The target is a Knr4/Smi1-like domain-containing protein from Pseudomonadota.

Target sequence: MKTYTLADVAQLINKYPDVIDFGTAEDAPDDILIEKAERTLGLQFTSSYKSFLKNYGGGEIGCEEIFSIYGVDFETVYGGDIVYNRLTEMKNGLAKSQQLVVSRTDFGETFYFDYSQFQDGECPLYFEVISGDPLYYASNFYEFLCKRIKDHAGEDS

Starting binder sequence: GDMERLREFHAKAKEGSLTDYEEAEFLRLFHENAKEVLKELFGVKEEDAEEIAKSLSSFKIIKIIKELMKQ

The two are predicted to dock like this:
């Protein structure tokens, strides 16, 4: 079984620069804001997801936004903020227990962390479509990113 | 209204005086008024503004705001 790392993500960014549009470490939310996000959500972000935030701040794969942290007021920041989206789901009665959505696609796919399996600072990601059963996708966020990049680049996953 | 605040944020961004709170508010109002912001504050033609507004993400808007602040 391959263990995906940040270096694997960086290699794919270098190989497929037309597929990926990520920020840099200068775009990262600071630790105080990350901790506020965790407190608001009542969970600990995975190590691989925090690594993405700290190294890139945010980004898109293809034209699919990866939810990140953009707000200081999570109820009003709007858009692709991961906390804002979770709070909105809660307000609309759509939030599913122990699931943290990180991306939605134009094809109706919802990618989420399954926190019922949180262990040692990581948890797997699944996706589902509106009328389908959830499907396993990745063991951590590095694998998620690598698989999404390869899929948009036309590689076999 | 929203456009008056957006004009103020745009000017503050160009001056480099936008606070983190103001940046987040600029992001929200930009989302809500994307087509008009692109047309009035960035000089984008009507047909292009409509197309660009359809594909805007928070990441893209933040990049636009930060590019404005580098000037």
């Amino acid at each position: 079984m391959k263990t995906y790392t940040l270096a694997d993500v960086a290699q794919l960014i270098n190989k497929y620069p037309d597929v990926i549009d990520f920020g840099t470490a200068e775009d990262a939310p600071d630790d105080i804001l990350i901790e506020k996000a965790e407190r608001t959500l009542g969970l600990q972000f995975t190590s691989s997801y925090k690594s993405f935030l700290k190294n890139y701040g945010g980004g898109e794969i293809g034209c699919e936004e990866i939810f990140s942290i953009y707000g200081v007021d999570f109820e009003t920041v709007y858009g692709g903020d991961i906390v804002y989206n979770r709070l909105t789901e809660m307000k609309n009665g759509l939030a599913k227990s122990q699931q943290l959505v990180v991306s939605r696609t134009d094809f109706g796919e919802t990618f989420y962390f399954d926190y019922s399996q949180f262990q040692d600072g990581e948890c797997p990601l699944y996706f589902e479509v509106i009328s389908g059963d959830p499907l396993y996708y990745a063991s951590n966020f590095y694998e998620f990113l690598c698989k999404r990049i390869k899929d948009h680049a036309g590689e076999d996953s | 209204g929203d456009m008056e605040r957006l004009r103020e944020f745009h000017a503050k961004a160009k001056e480099g005086s936008l606070t983190d709170y103001e940046e987040a508010e600029f992001l929200r109002l930009f989302h809500e008024n994307a087509k008009e912001v692109l047309k009035e504050l960035f000089g984008v033609k009507e047909e292009d503004a409509e197309e660009i507004a359809k594909s805007l993400s928070s990441f893209k808007i933040i990049k636009i705001i930060k590019e404005l602040m580098k000037q």

All structures and mutational effects described here come from computational prediction, not from measurement.

Introduced into the binder, Phe59Gly gives a predicted affinity that is severely compromised. In the starting design, which is the first parent sequence, Phe59 of helix 4 rests against the target's Asp21, Phe22, Gly23, Gly58, Gly59 and Glu60, and its backbone hydrogen-bonds to target Glu65. This glycine-rich surface probably lets a large ring lie close to the main chain. Without the ring, the binder cannot be placed reliably on the target.

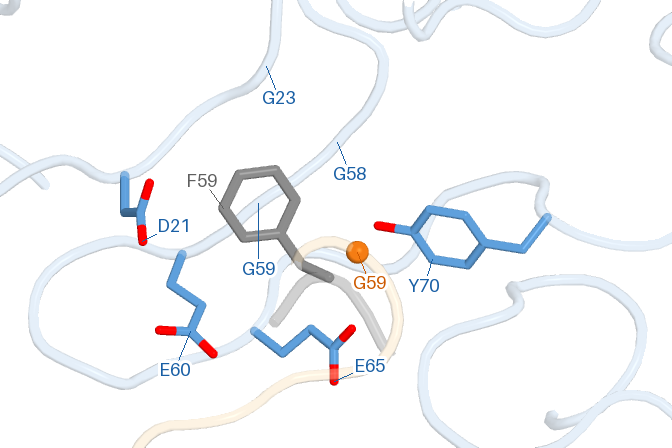
Phe59Gly, with the old side chain in gray, the new residue in orange, and target Asp21, Gly23, Gly58, Gly59, Glu60, Glu65 and Tyr70 in blue. The close-ups each come from a single predicted structure, whose polar contacts are dashed; the text counts only contacts that most of the models share.

The Lys60Ile mutant is predicted to bind the target less avidly than the parent sequence. The binder's Lys60, also in helix 4, forms a salt bridge with the target's Glu60. Isoleucine still touches that glutamate but offers no polar group to an acidic surface, which may explain the decline. Binder Leu27 also loses contact with target Tyr70, and binder Phe59 with target Glu60.

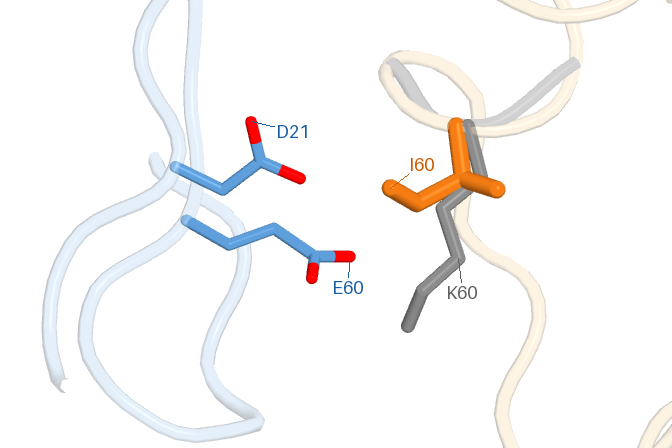
Lys60Ile, shown with Asp21 and Glu60 of the target.

For this binder, Asp20Phe together with Lys60Leu greatly hinders modelled binding. In helix 2, Asp20 only grazes target Val72, whereas phenylalanine lies against both Val72 and Leu33 of the target. Leucine at binder position 60, like isoleucine, stays in contact with target Glu60 but gives up the salt bridge. That loss plausibly contributes, although the effects of the two mutations cannot be separated.

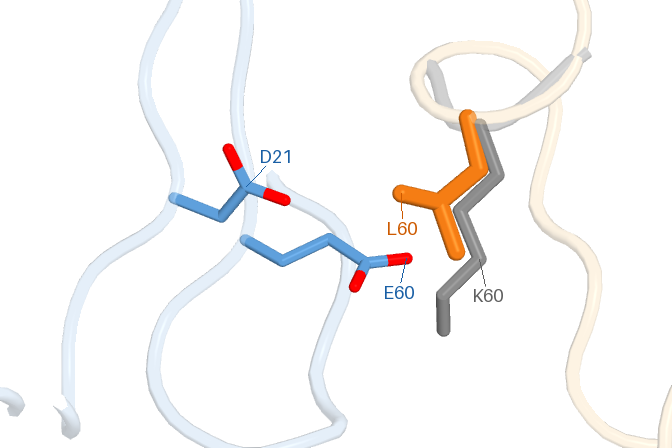
Lys60Leu beside target Asp21 and Glu60.

With Leu27Glu, computed binding comes out much weaker than for the parent sequence. Leu27, in binder helix 2, leans on the ring of target Tyr70. Glutamate abandons that contact and merely brushes target Tyr78, while binder His31 parts from target Gly79. A likely reason for the drop is that a carboxylate is costly to place among nonpolar groups, especially facing an acidic target.

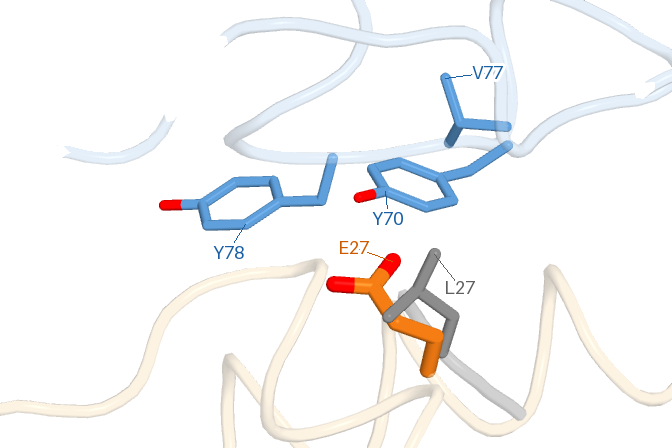
Leu27Glu with the target's Tyr70, Val77 and Tyr78.

Lys66Arg is expected to improve binding. Both lysine and arginine at this helix 4 position form a salt bridge with target Asp27, so the contacts alone do not explain the gain. Arginine's broad guanidinium group can meet a carboxylate with paired hydrogen bonds, which may make the same bridge more favorable. This mutant becomes the parent sequence.

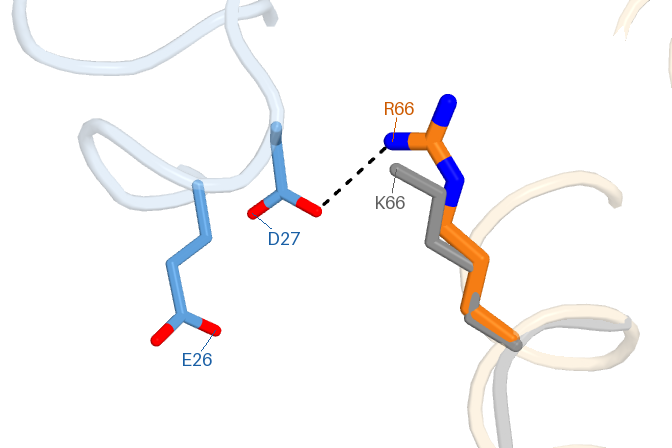
Lys66Arg near target Glu26 and Asp27.

Introduced into the new parent sequence, Lys63Ile leaves the predicted affinity essentially conserved. Lys63 of helix 4 pairs with target Asp21, while isoleucine makes only a glancing contact with target Asp27. Binder Phe59 also loses its contact with target Glu60. The bridge to Asp21 seems to add little, as is common when water competes for charged groups. Lys63 is retained.

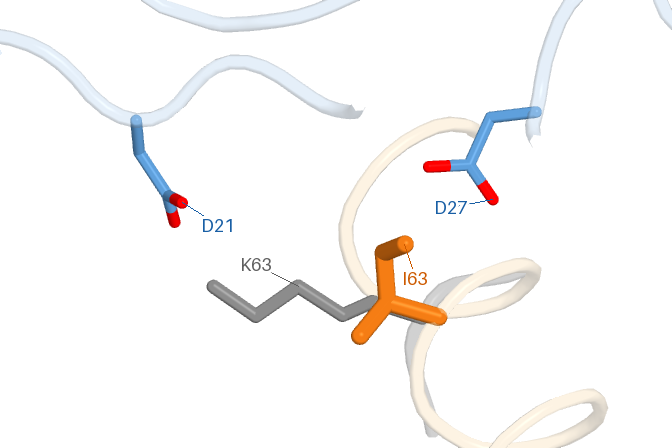
Lys63Ile, shown with target Asp21 and Asp27.

The double mutant carrying Ser57Val and Ile62Ala should, by prediction, bind less avidly than the parent sequence. Ser57, in the loop before helix 4, hydrogen-bonds to target Glu60 and touches target Glu65; valine touches both but has no hydroxyl to donate. In helix 4, Ala62 still reaches target Tyr70, with less nonpolar surface than isoleucine offers. The binder's Tyr21, His31 and Phe59 also lose contact with target Val72, Gly79 and Glu60, respectively. Either mutation, or both, could be responsible.

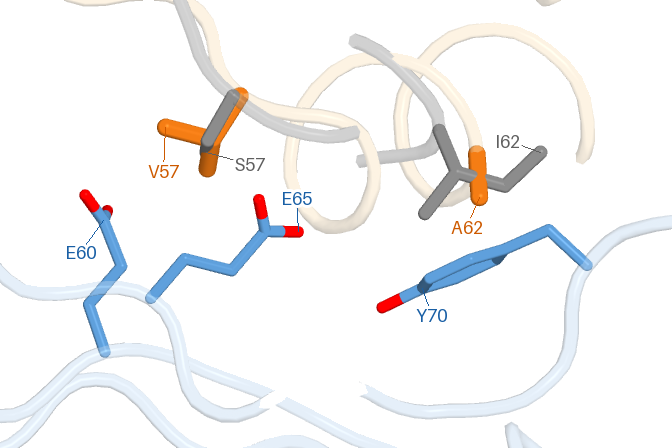
Ser57Val and Ile62Ala with target Glu60, Glu65 and Tyr70.

For this binder, Arg28Leu hinders predicted binding. Arg28 of helix 2 lies against target Thr76, and leucine extends that contact to target Val77 and Tyr78, although binder His31 loses target Gly79. The wider packing does not account for the result. One possibility is that arginine's positive charge is useful near this acidic protein even without a salt bridge.

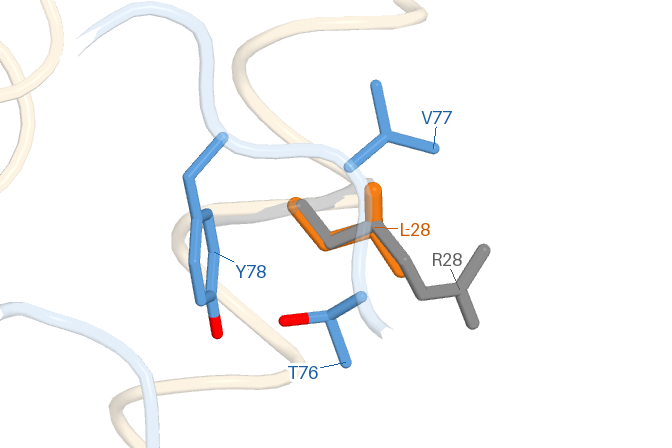
Arg28Leu alongside the target's Thr76, Val77 and Tyr78.

With Arg28Met and Phe59Thr, modelled binding comes out far weaker than for the parent sequence. No dependable bound arrangement emerges, so the new contacts are unknown. The mutant lacks both the arginine that meets target Thr76 and the ring that covers the glycine-rich patch. Given the similar behavior of Phe59Gly, a small residue at binder position 59 is the likelier cause, but methionine may share in the effect.

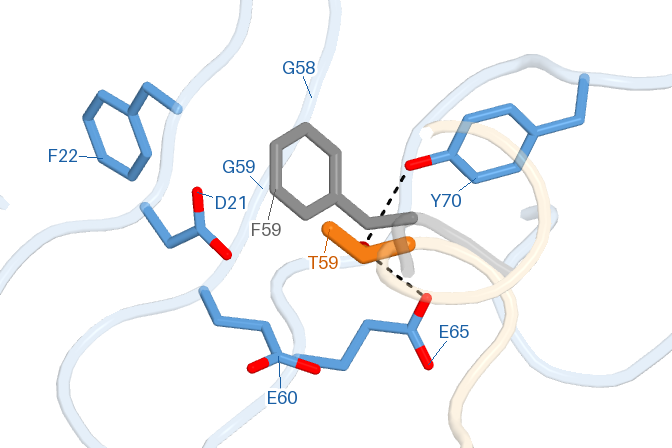
Phe59Thr with target Asp21, Phe22, Gly58, Gly59, Glu60, Glu65 and Tyr70.

Ala24Thr is expected to strengthen binding. Ala24, in helix 2, scarcely reaches the target loop at Tyr70, Gly71 and Val72. Threonine settles against target Gly71 and Val77 and hydrogen-bonds to the backbone of Val72, suggesting that it fills a small gap while satisfying a main-chain polar group. Binder Asp20 now sits against target Val72, and target Tyr70 gains contact with binder Phe59 while losing binder Leu27. Thr24 joins Arg66 in the parent sequence.

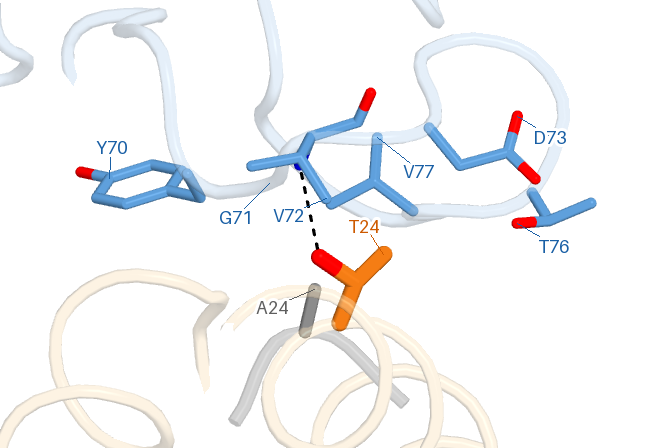
Ala24Thr beside target Tyr70, Gly71, Val72, Asp73, Thr76 and Val77.

Introduced into this binder, Arg66Val compromises the computed affinity. The salt bridge from helix 4 to target Asp27 disappears, and the short, uncharged valine finds no lasting partner on the target. Binder Phe59 also loses its contact with target Tyr70. Taken with the comparison of lysine and arginine, this suggests that position 66 benefits from both reach and positive charge.

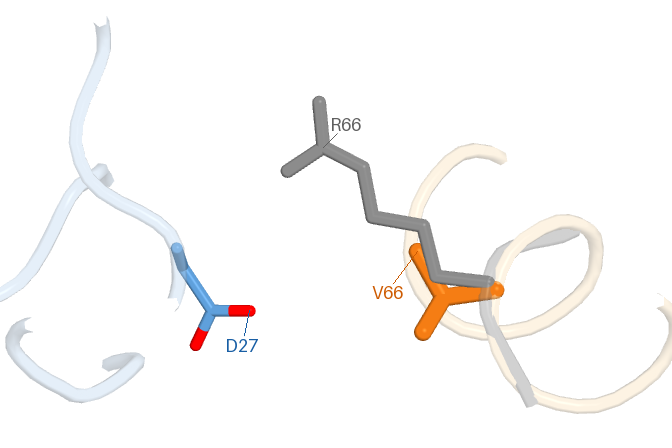
Arg66Val and the target's Asp27.

The Ser58Asp mutant is predicted to bind much less avidly than the parent sequence. Ser58, at the start of helix 4, touches target Tyr70, hydrogen-bonds through its own backbone to target Glu65, and bonds to the backbone of target Gly80. Aspartate keeps these interactions and adds packing against target Tyr78 and Gly80, but it brings a negative charge close to Glu65. Elsewhere, binder Tyr21 gains target Asp73 and binder Lys70 bridges to target Glu26, while binder Arg28 and His31 lose target Tyr78 and Gly79, respectively. Charge repulsion probably outweighs everything gained.

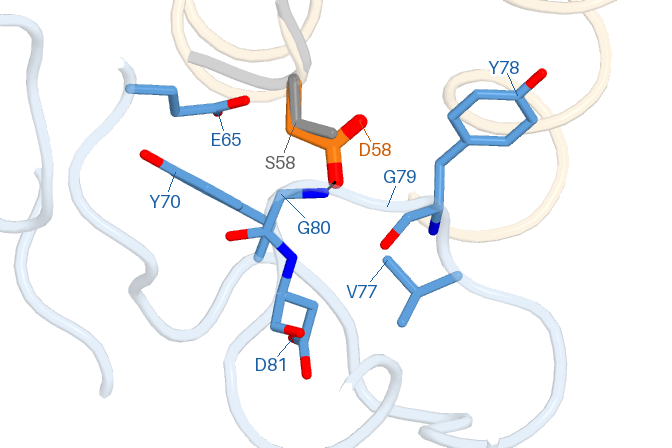
Ser58Asp among target Glu65, Tyr70, Val77, Tyr78, Gly79, Gly80 and Asp81.

For this binder, combining Phe9Leu with Glu32Leu helps predicted binding. Position 9, in helix 1, makes no persistent target contact with either side chain. Glu32 of helix 2 makes none either, but Leu32 rests on target Tyr78. Replacing an acid with a nonpolar partner for that ring is a plausible source of the gain, though an indirect contribution from Phe9Leu cannot be excluded. Both mutations are carried into the parent sequence.

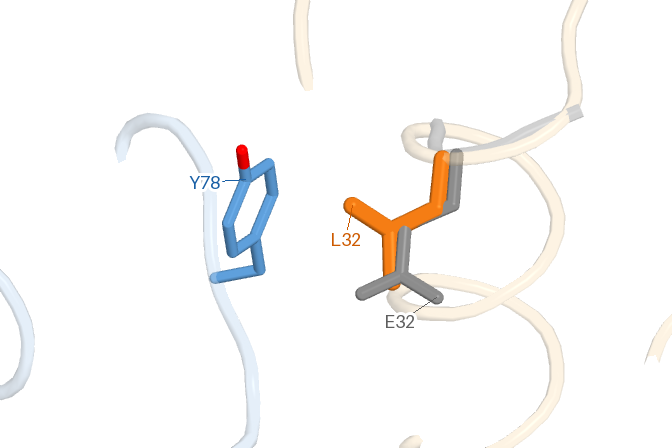
Glu32Leu next to target Tyr78.

With Tyr21Leu, computed binding comes out about equal to that of the parent sequence. Tyr21 of binder helix 2 contacts target Val72 and Asp73, and leucine keeps only Val72. A nonpolar contact with the valine appears sufficient here, with little added by the aromatic ring or its hydroxyl. The parent sequence keeps Tyr21.

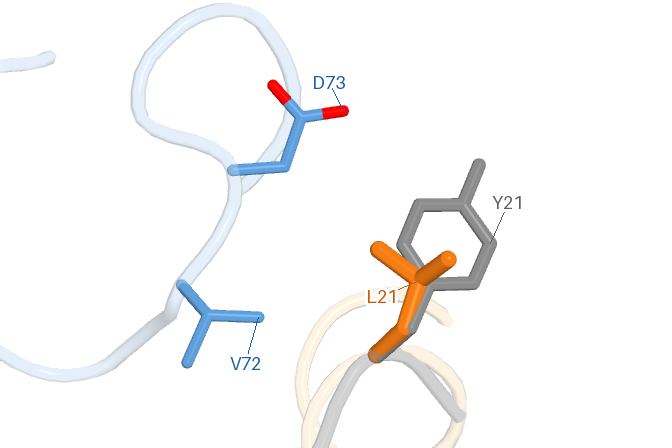
Tyr21Leu with Val72 and Asp73 of the target.

Lys60Tyr is expected to leave binding about as it is. Tyrosine gives up the salt bridge from helix 4 to target Glu60, but lies against both Glu60 and Asp21 of the target and hydrogen-bonds to the latter. Binder Phe59 no longer touches Glu60. Unlike isoleucine or leucine, tyrosine can still donate a hydrogen bond to this acidic patch, which may compensate for the missing charge. Lys60 stays.

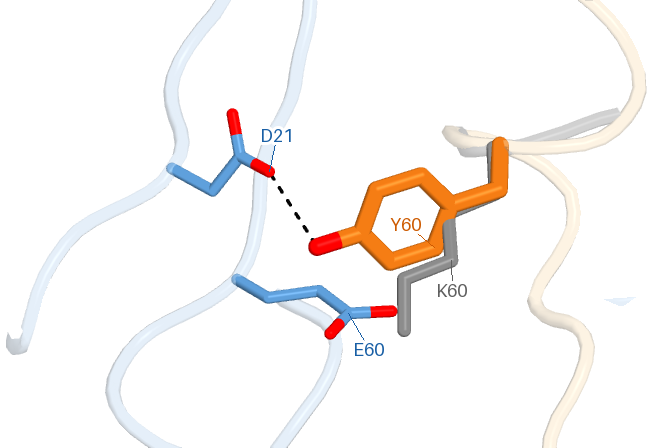
Lys60Tyr, shown with the target's Asp21 and Glu60.

Introduced into the binder, Leu32Ile gives a modelled affinity that is roughly conserved. Both isomers meet target Tyr78 from helix 2, and the loss of contact between binder His31 and target Gly79 carries no evident cost. The position seems indifferent to how the aliphatic side chain branches, and Leu32 is kept.

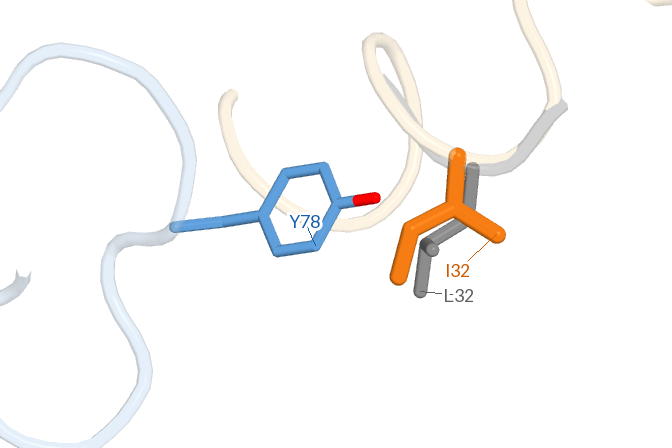
Leu32Ile beside the target's Tyr78.

The best design of the series carries Phe9Leu, Ala24Thr, Glu32Leu and Lys66Arg. It is predicted to bind far better than the starting design, and its interface is modelled with confidence.

Final binder sequence: GDMERLRELHAKAKEGSLTDYEETEFLRLFHLNAKEVLKELFGVKEEDAEEIAKSLSSFKIIKIIRELMKQ

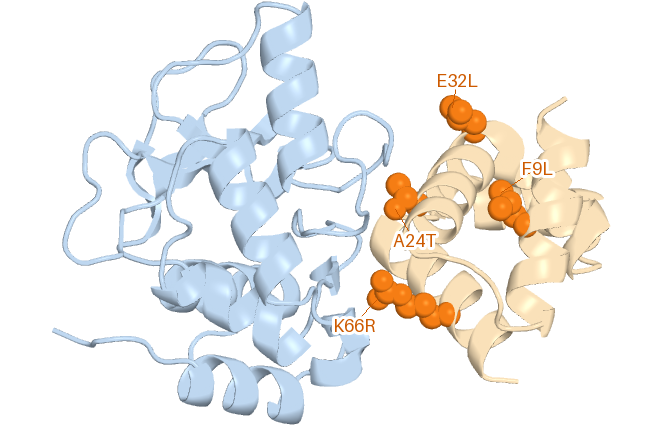
The whole final complex, with the target in pale blue, the binder in pale orange, and the side chains that differ from the start as orange spheres.

The predictions favor a binder that engages this target through helices 2 and 4. On helix 4, they favor phenylalanine at position 59 over the target's glycine-rich patch, and a small, neutral serine at 58 beside target Glu65 and Gly80. Position 60 does best with a side chain that can bond to a carboxylate, such as lysine or tyrosine, while the salt bridge at 63 appears dispensable. Arginine is preferred at 66, although its bridge to target Asp27 is not a steady feature of the final model, where binder Lys70 pairs with target Glu26. Binder Ser57 and Ile62 are worth keeping, with the caveat that they are changed only together.

On helix 2, the predictions favor threonine at 24 to bond to the backbone of target Val72, arginine over leucine at 28, and leucine or isoleucine at 32 against target Tyr78, both modelled only alongside binder Leu9. Position 21 accepts tyrosine or leucine. They disfavor small residues at 59, acids at 27 or 58, and purely aliphatic side chains at 60 or 66. On this acidic target, extra packing does not appear to pay when it costs a useful positive charge or sets one carboxylate beside another.